# Substitutions in a nanobody against FAM136A

The target is protein FAM136A from Multicrustacea.

Target sequence: MVDQAQHRIQEAMTTLIDDLDKEYLRGIQRSMHLCAAECCDRKDSSVDQVHRCIESCSTPLTQAQGFVQNELSQFQERLQRCVMVCQDRVRNQVTADTSESQDSSQRGSSFAMANSAGSFMRQAALGIGGVTVYKAEFEGCAMKCVDDHISLMPSIKKRIAGVLSKNT

Starting nanobody, numbered sequentially along the chain: QVQLVESGGGMVQPGGSLRLSCAASGFTFSSYWMSWVRRAPGKGPEWVSDIFPSGGFTYYADSVKGRFTISRDNAKNTLYLQMNSLKPEDTALYYCVKRHLVLPDEGDSWGQGTQVTVSS

Folding the sequences together gives this model.
Amino acid sequence: MVDQAQHRIQEAMTTLIDDLDKEYLRGIQRSMHLCAAECCDRKDSSVDQVHRCIESCSTPLTQAQGFVQNELSQFQERLQRCVMVCQDRVRNQVTADTSESQDSSQRGSSFAMANSAGSFMRQAALGIGGVTVYKAEFEGCAMKCVDDHISLMPSIKKRIAGVLSKNT
Amino acid sequence: QVQLVESGGGMVQPGGSLRLSCAASGFTFSSYWMSWVRRAPGKGPEWVSDIFPSGGFTYYADSVKGRFTISRDNAKNTLYLQMNSLKPEDTALYYCVKRHLVLPDEGDSWGQGTQVTVSS
């Protein structure tokens, strides 16, 4: 079921983020706070100087967080692209089946099809029975996308960890 | 039944701030990735920000980075968007969206939107 697949991928991403936080990001965050505390100990500095000091302490954490965010965004985009292929494959199969029904409706245009008896017949063919068949095919294809992308999580974690461990 | 109700919009001068809220019901809010999406007059939807179920990870469009902050309170089933340093370009109808990672468009649930207008 697609809703269960959604929960699986969300849990996998949450686990990945928790792991990266515990192993790398939290240490960077601790260093940022220690740096900021030292800024506050500068009793001869102006308010503006202390503020700028504190802001500079956040740069390593901000860069690390941005890198992780970009990698996860790219992962999500790849998963959604995989699922979009599933949608396109099912849509193409619906189009092919409708064409094989020998319906003489106008070619191709959604305006033309919406205004013809052929358009009504295609919608009827996609009714209860047609939706069930294409739904199962779509769900199987989407589930494979999710399974394949979850299996990539260890490789994604290793790549991110490699970058974060090089002090970036 | 999923319900998302946005609030907190209004008129504000350039450089001003607004805080949007989204009250969620009809689903387990703490289990879902949530987003803010905006639609400027005469334009298509533009993604603004995402937040993970736990609130521990956030992501922003380049156009709003450093100015907007997404947050959530899972105990109150509420999503927030703090908007600072507002520009006329931020004028739009802002929607709260329950994200579906697998079904990008069909699986998403949208609120009715709250209007933000930035003008002098």

All structures and binding effects here are predictions from computer-built interfaces, not measurements.

1. Binder Y32 rests against target H7, and binder F57 against target I17, V68 and Q69. What is the consequence of Y32->F/F57->R? Predicted binding is reduced, and the starting design remains the parent sequence. The mutant cannot be placed reliably on the target. Arginine's charge may suit I17 and V68 poorly, but either substitution could be responsible.

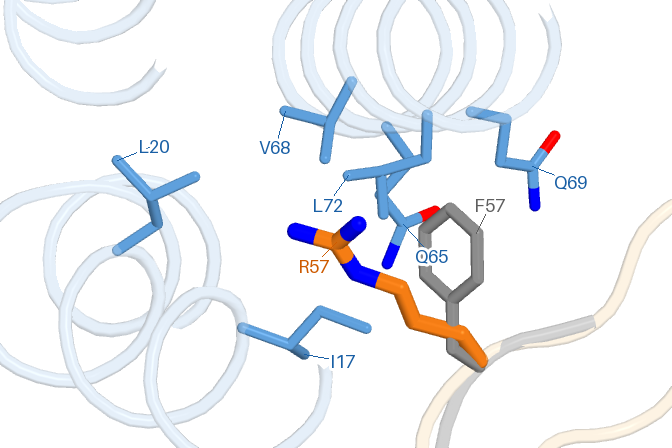
F57->R is overlaid on the parent pose near target I17, V68 and Q69, with the old side chain gray, the new one orange and target residues blue. Dashes in these pictures mark polar contacts in a single prediction; some don't hold up in repeat predictions, and the text doesn't count them.

2. Binder S31 forms a backbone hydrogen bond with target Q10. What happens with S31->K? Predicted binding stays about level, and the substitution is not kept. K31 retains the bond, plausibly because it does not depend on this side chain. Elsewhere, binder P104 gains contact with target Q87, while binder V102 loses target V2.

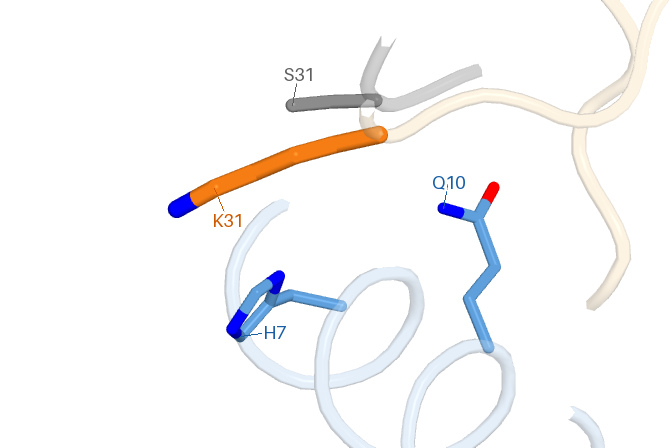
S31->K is shown beside target H7 and Q10.

3. Binder F57 covers target I17, V68 and Q69, and its neighbour T58 has a backbone hydrogen bond with Q69. Does F57->M/T58->V undermine the parent sequence? Yes, modelled binding weakens, and the pair is dropped. No dependable pose emerges. Flexible methionine may cover this patch less well than a ring, though valine could also contribute.

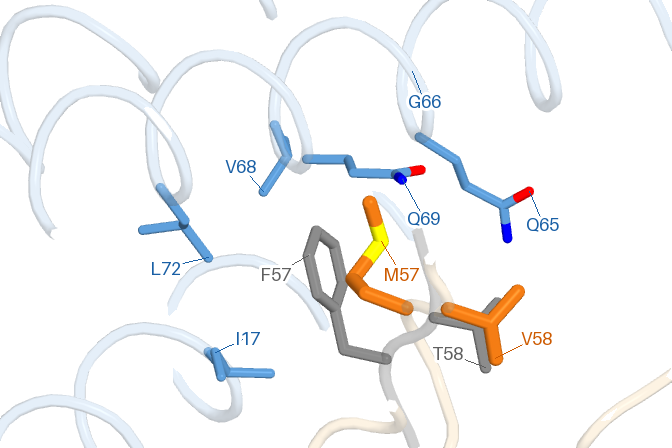
F57->M/T58->V is shown with target I17, V68 and Q69.

4. Is F57->D, which replaces only that ring over target I17, V68 and Q69, harmful or helpful? It is predicted to be harmful, so F57 stays. The new contacts are uncertain, but aspartate probably gives up nonpolar packing and brings a charge that is costly to bury.

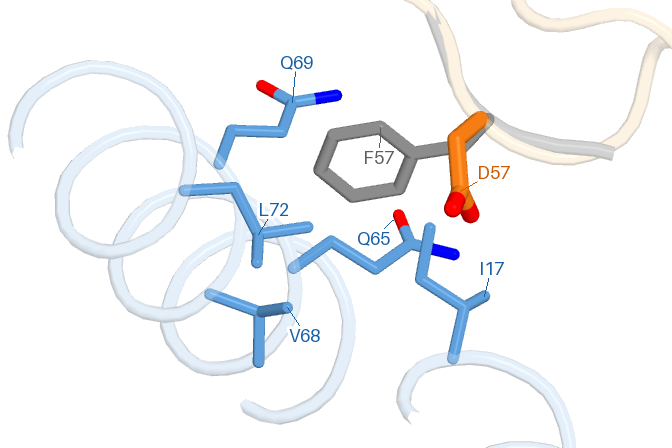
F57->D is overlaid on the parent pose near target I17, V68 and Q69.

5. Binder V102 touches target V2, A5 and V146 and has a backbone hydrogen bond with Q6, while binder D105 has no lasting partner. Does binding go down after V102->I/D105->E? Yes, the prediction falls, and neither is kept. The mutant's placement is unresolved. Each side chain grows by one carbon, and crowding seems likelier at position 102, which already meets the target.

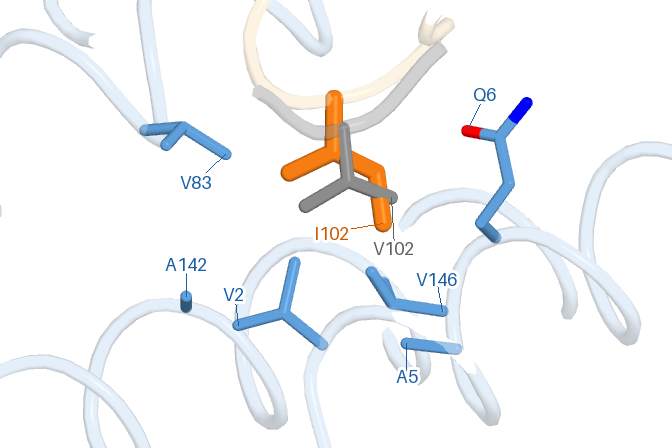
V102->I is shown among target V2, A5, Q6 and V146.

6. Binder L101 lies against target Q6, I9, Q10 and Q76, with backbone hydrogen bonds to Q6 and Q80. What follows from L101->N? Computed binding is reduced, so leucine stays. There is no trustworthy pose to inspect, but asparagine is roughly similar in size and polar, which suggests that leucine's nonpolar surface matters.

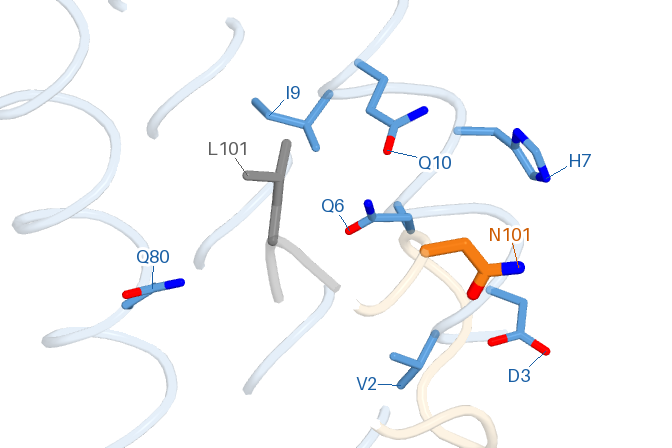
L101->N is overlaid on the parent pose near target Q6, I9 and Q10.

7. Binder S31 has a backbone hydrogen bond with target Q10, and binder L101 nestles among target Q6, I9, Q10 and Q76. What happens with S31->Y/L101->T? Binding is expected to deteriorate, and the parent sequence stands. The geometry is unclear. Small, polar threonine may fall short much as asparagine does, although tyrosine's share is unknown.

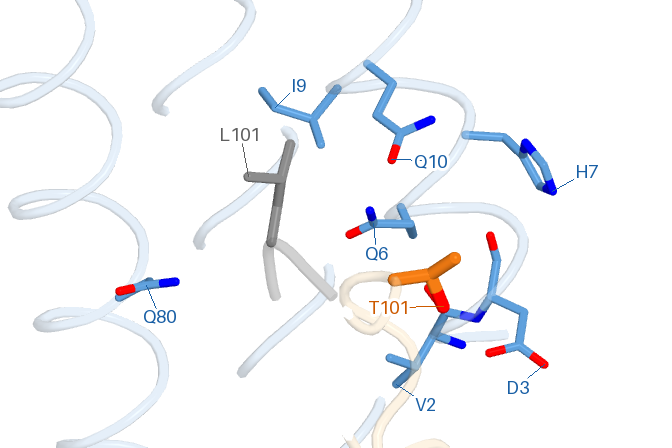
L101->T is overlaid on the parent pose beside target Q6, I9 and Q10.

8. Binder P53 has no consistent contact with the target, while binder F57 meets target I17, V68 and Q69. Does P53->F/F57->Y undermine the interface? No, predicted binding improves, and this mutant becomes the parent sequence. F53 reaches target Q10 and M13, and Y57 lies against target I17, L25, Q65 and V68. Binder Y32 gains target Q6, and binder F52 gains target Q69. The backbone bonds from binder S31 to target Q10 and binder V102 to target Q6 disappear, as does V102's contact with target V2. Broader aromatic packing probably outweighs these losses, but neither substitution can be credited alone.

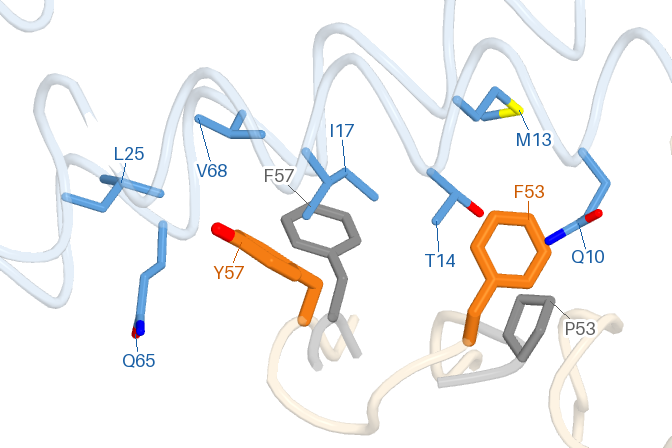
P53->F/F57->Y is shown with target Q10, M13, I17, L25, Q65 and V68.

9. Binder H100 touches and hydrogen-bonds to target Q6 and has a backbone bond with Q80. Binder E106 only grazes target Q87, A117 and S119. Is H100->N/E106->D harmful or helpful? It is computed to be harmful and is set aside. No clear pose results, but histidine's closer involvement makes its loss the likelier cause.

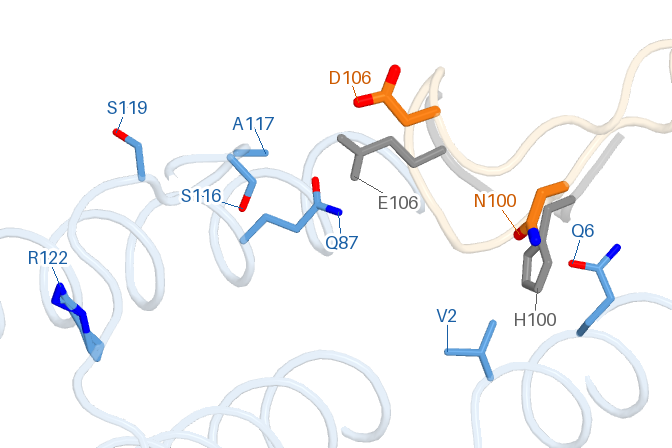
H100->N/E106->D is shown with target Q6, Q87, A117 and S119.

10. Binder V102 now touches target A5 and V146. Does binding go down with V102->I alone? Yes, modelled binding drops, and valine stays. Isoleucine keeps those partners and adds target Q6 and V83, so the contacts do not explain the loss. A snug site would fit both this mutant and mutant 5.

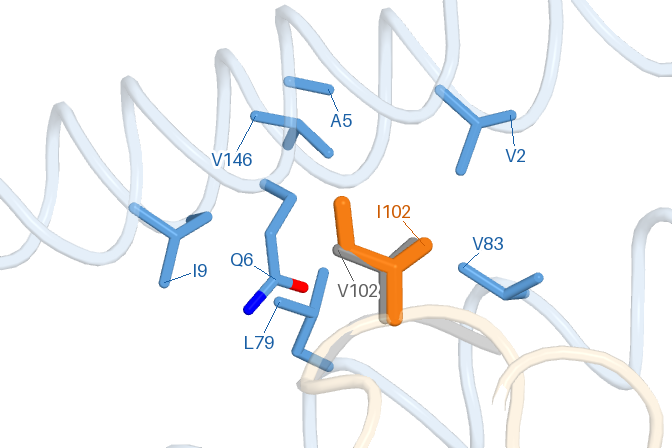
V102->I is shown among target A5, Q6, V83 and V146.

11. Binder F52 sits against target Q69 and L72, and binder Y57 against target I17, L25, Q65 and V68. What is the consequence of F52->V/Y57->F? Predicted binding is reduced, and the parent sequence is retained. The arrangement is uncertain: valine may be too short to replace the ring, the tyrosine hydroxyl may matter, or both.

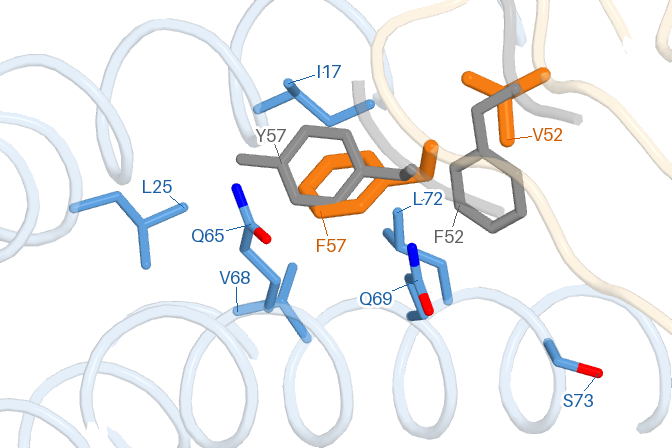
F52->V/Y57->F is shown with target I17, L25, Q65, Q69 and L72.

12. Binder P104 fits against target Q80, V83, M84 and Q87. What happens with P104->M? Computed binding deteriorates sharply, so proline stays. The mutant has no convincing pose. Methionine is also nonpolar, so the likely loss is proline's compact shape or its restraint on the CDR3 backbone.

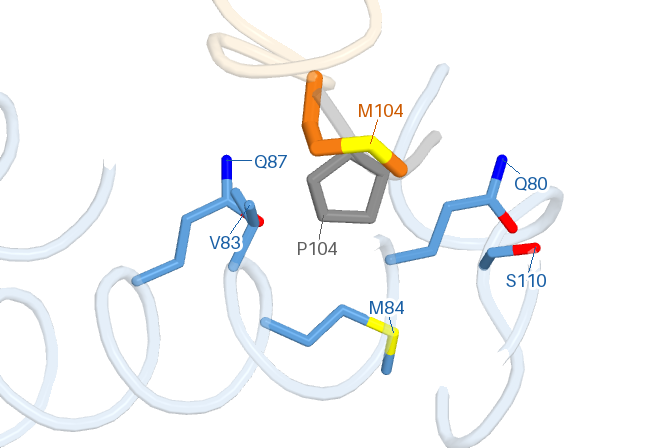
P104->M is shown beside target Q80, V83, M84 and Q87.

13. Binder W33 contacts target M13 and Q76, while binder Y57 covers target I17, L25, Q65 and V68. Does W33->Q/Y57->T undermine the parent sequence? Yes, predicted binding is far weaker, and the pair is discarded. New contacts cannot be assigned. Trading both rings for smaller polar groups probably strips away much of the packing.

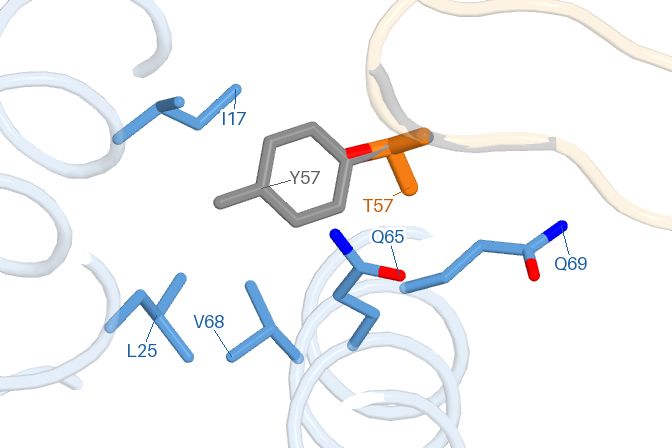
Y57->T is overlaid on the parent pose near target I17, L25, Q65 and V68.

14. Binder Y57 spans that same target patch, whereas binder D105 lacks a regular partner. Is Y57->V/D105->Q harmful or helpful? It is predicted to be very harmful and is not kept. The pose is unreliable. Valine may lack the reach of a ring despite being nonpolar, though removing D105's charge could also matter.

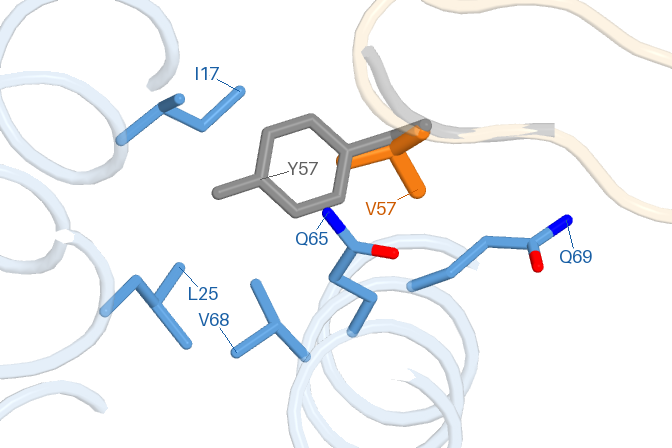
Y57->V is overlaid on the parent pose beside target I17, L25, Q65 and V68.

15. Binder L101 now lies against target Q6, I9 and Q10, with a backbone hydrogen bond to Q6. Does binding go down after L101->Y? Yes, the prediction falls steeply, and leucine remains. The mutant's contacts are unresolved. Together with the asparagine and threonine mutants, this suggests a site suited to a medium-sized, nonpolar side chain.

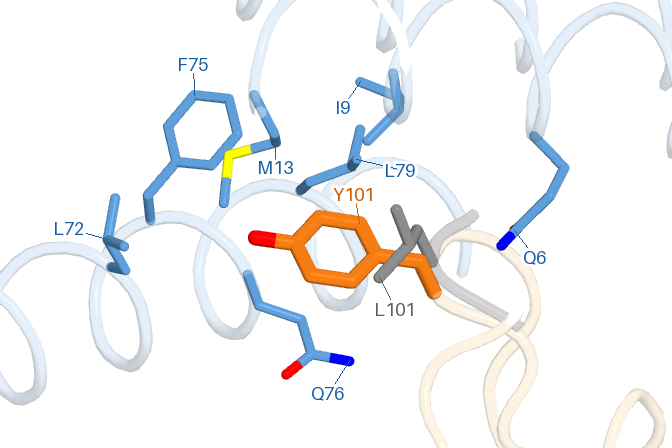
L101->Y is shown among target Q6, I9, M13 and Q76.

16. Binder W33 meets target M13 and Q76, and binder P104 meets target Q80, V83, M84 and Q87. What follows from W33->Q/P104->Y? Modelled binding is greatly reduced, and the parent sequence stands. No placement is dependable. Losing proline may suffice, as in mutant 12, so the separate cost of losing tryptophan is unknown.

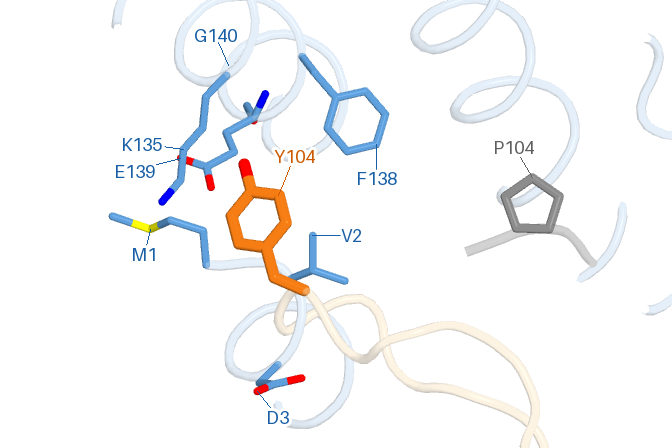
P104->Y is overlaid on the parent pose with target V2, K135 and F138.

17. Binder Y59 leans on target Q69. What happens with Y59->S? Predicted binding improves greatly, and this mutant becomes the parent sequence. S59 hydrogen-bonds to Q69, binder Y57 now touches Q69 too, and binder L101 gains a backbone hydrogen bond with target Q76. A short hydroxyl side chain plausibly suits the glutamine amide while letting neighbouring residues settle closer.

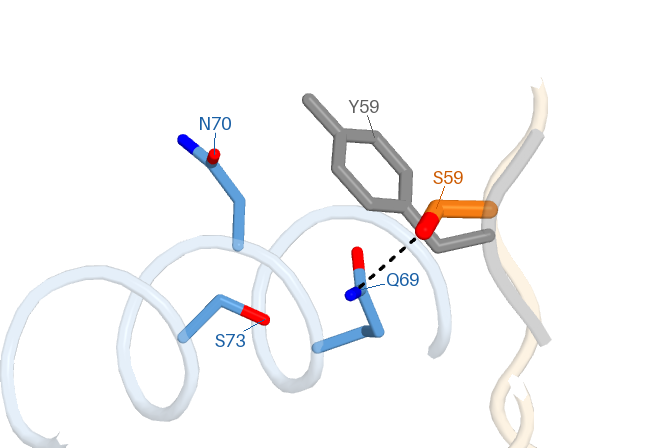
Y59->S is shown beside target Q69, N70 and S73.

18. Binder L103 touches target V2 and F138 and has a backbone hydrogen bond with Q80. Binder P104 rests on target Q80, V83, M84 and Q87. Does L103->Q/P104->S undermine this arrangement? Yes, computed binding is much weaker, and the pair is dropped. The pose is uncertain, but these polar replacements probably sacrifice nonpolar packing and loosen the loop.

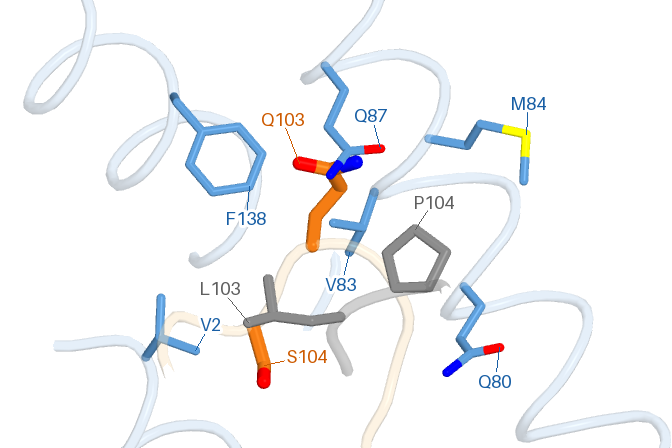
L103->Q/P104->S is overlaid on the parent pose near target V2, Q80, M84 and F138.

The best design carries P53->F/F57->Y/Y59->S. It is predicted to bind far better than the starting nanobody, with moderate confidence in its modelled interface.

Final sequence: QVQLVESGGGMVQPGGSLRLSCAASGFTFSSYWMSWVRRAPGKGPEWVSDIFFSGGYTSYADSVKGRFTISRDNAKNTLYLQMNSLKPEDTALYYCVKRHLVLPDEGDSWGQGTQVTVSS

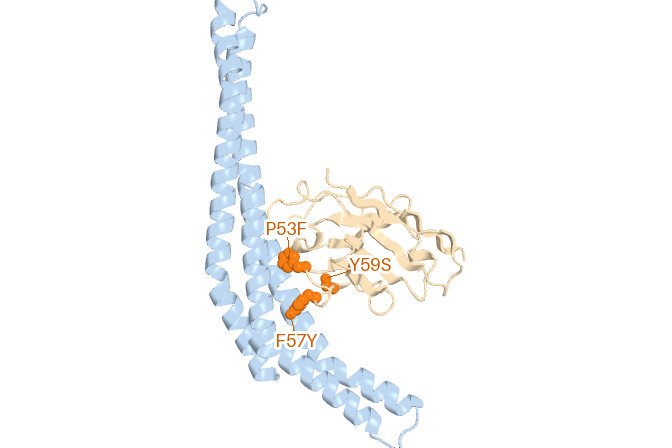
The final complex shows the target in pale blue and the binder in pale orange, with side chains that differ from the start as orange spheres.

The predictions favor aromatic coverage of the target's helices: binder W33 and F53 around target M13, binder F52 beside target L72, and binder Y57 over target I17, L25 and V68. Most of that evidence comes from paired substitutions, so each ring's worth is uncertain. At binder position 59, they instead favor a small hydrogen-bonding partner for target Q69, while position 31 tolerates lysine without gain.

In the binder's CDR3, they favor keeping H100 as a polar partner for target Q6, medium-sized L101 beside target I9, small V102 against target A5 and V146, nonpolar L103 against target V2 and F138, and rigid P104 against target V83 and M84. The changes to avoid are charge or loss of the ring at 57, polar or bulky replacements at 101, extra bulk at 102, and removal of the proline at 104.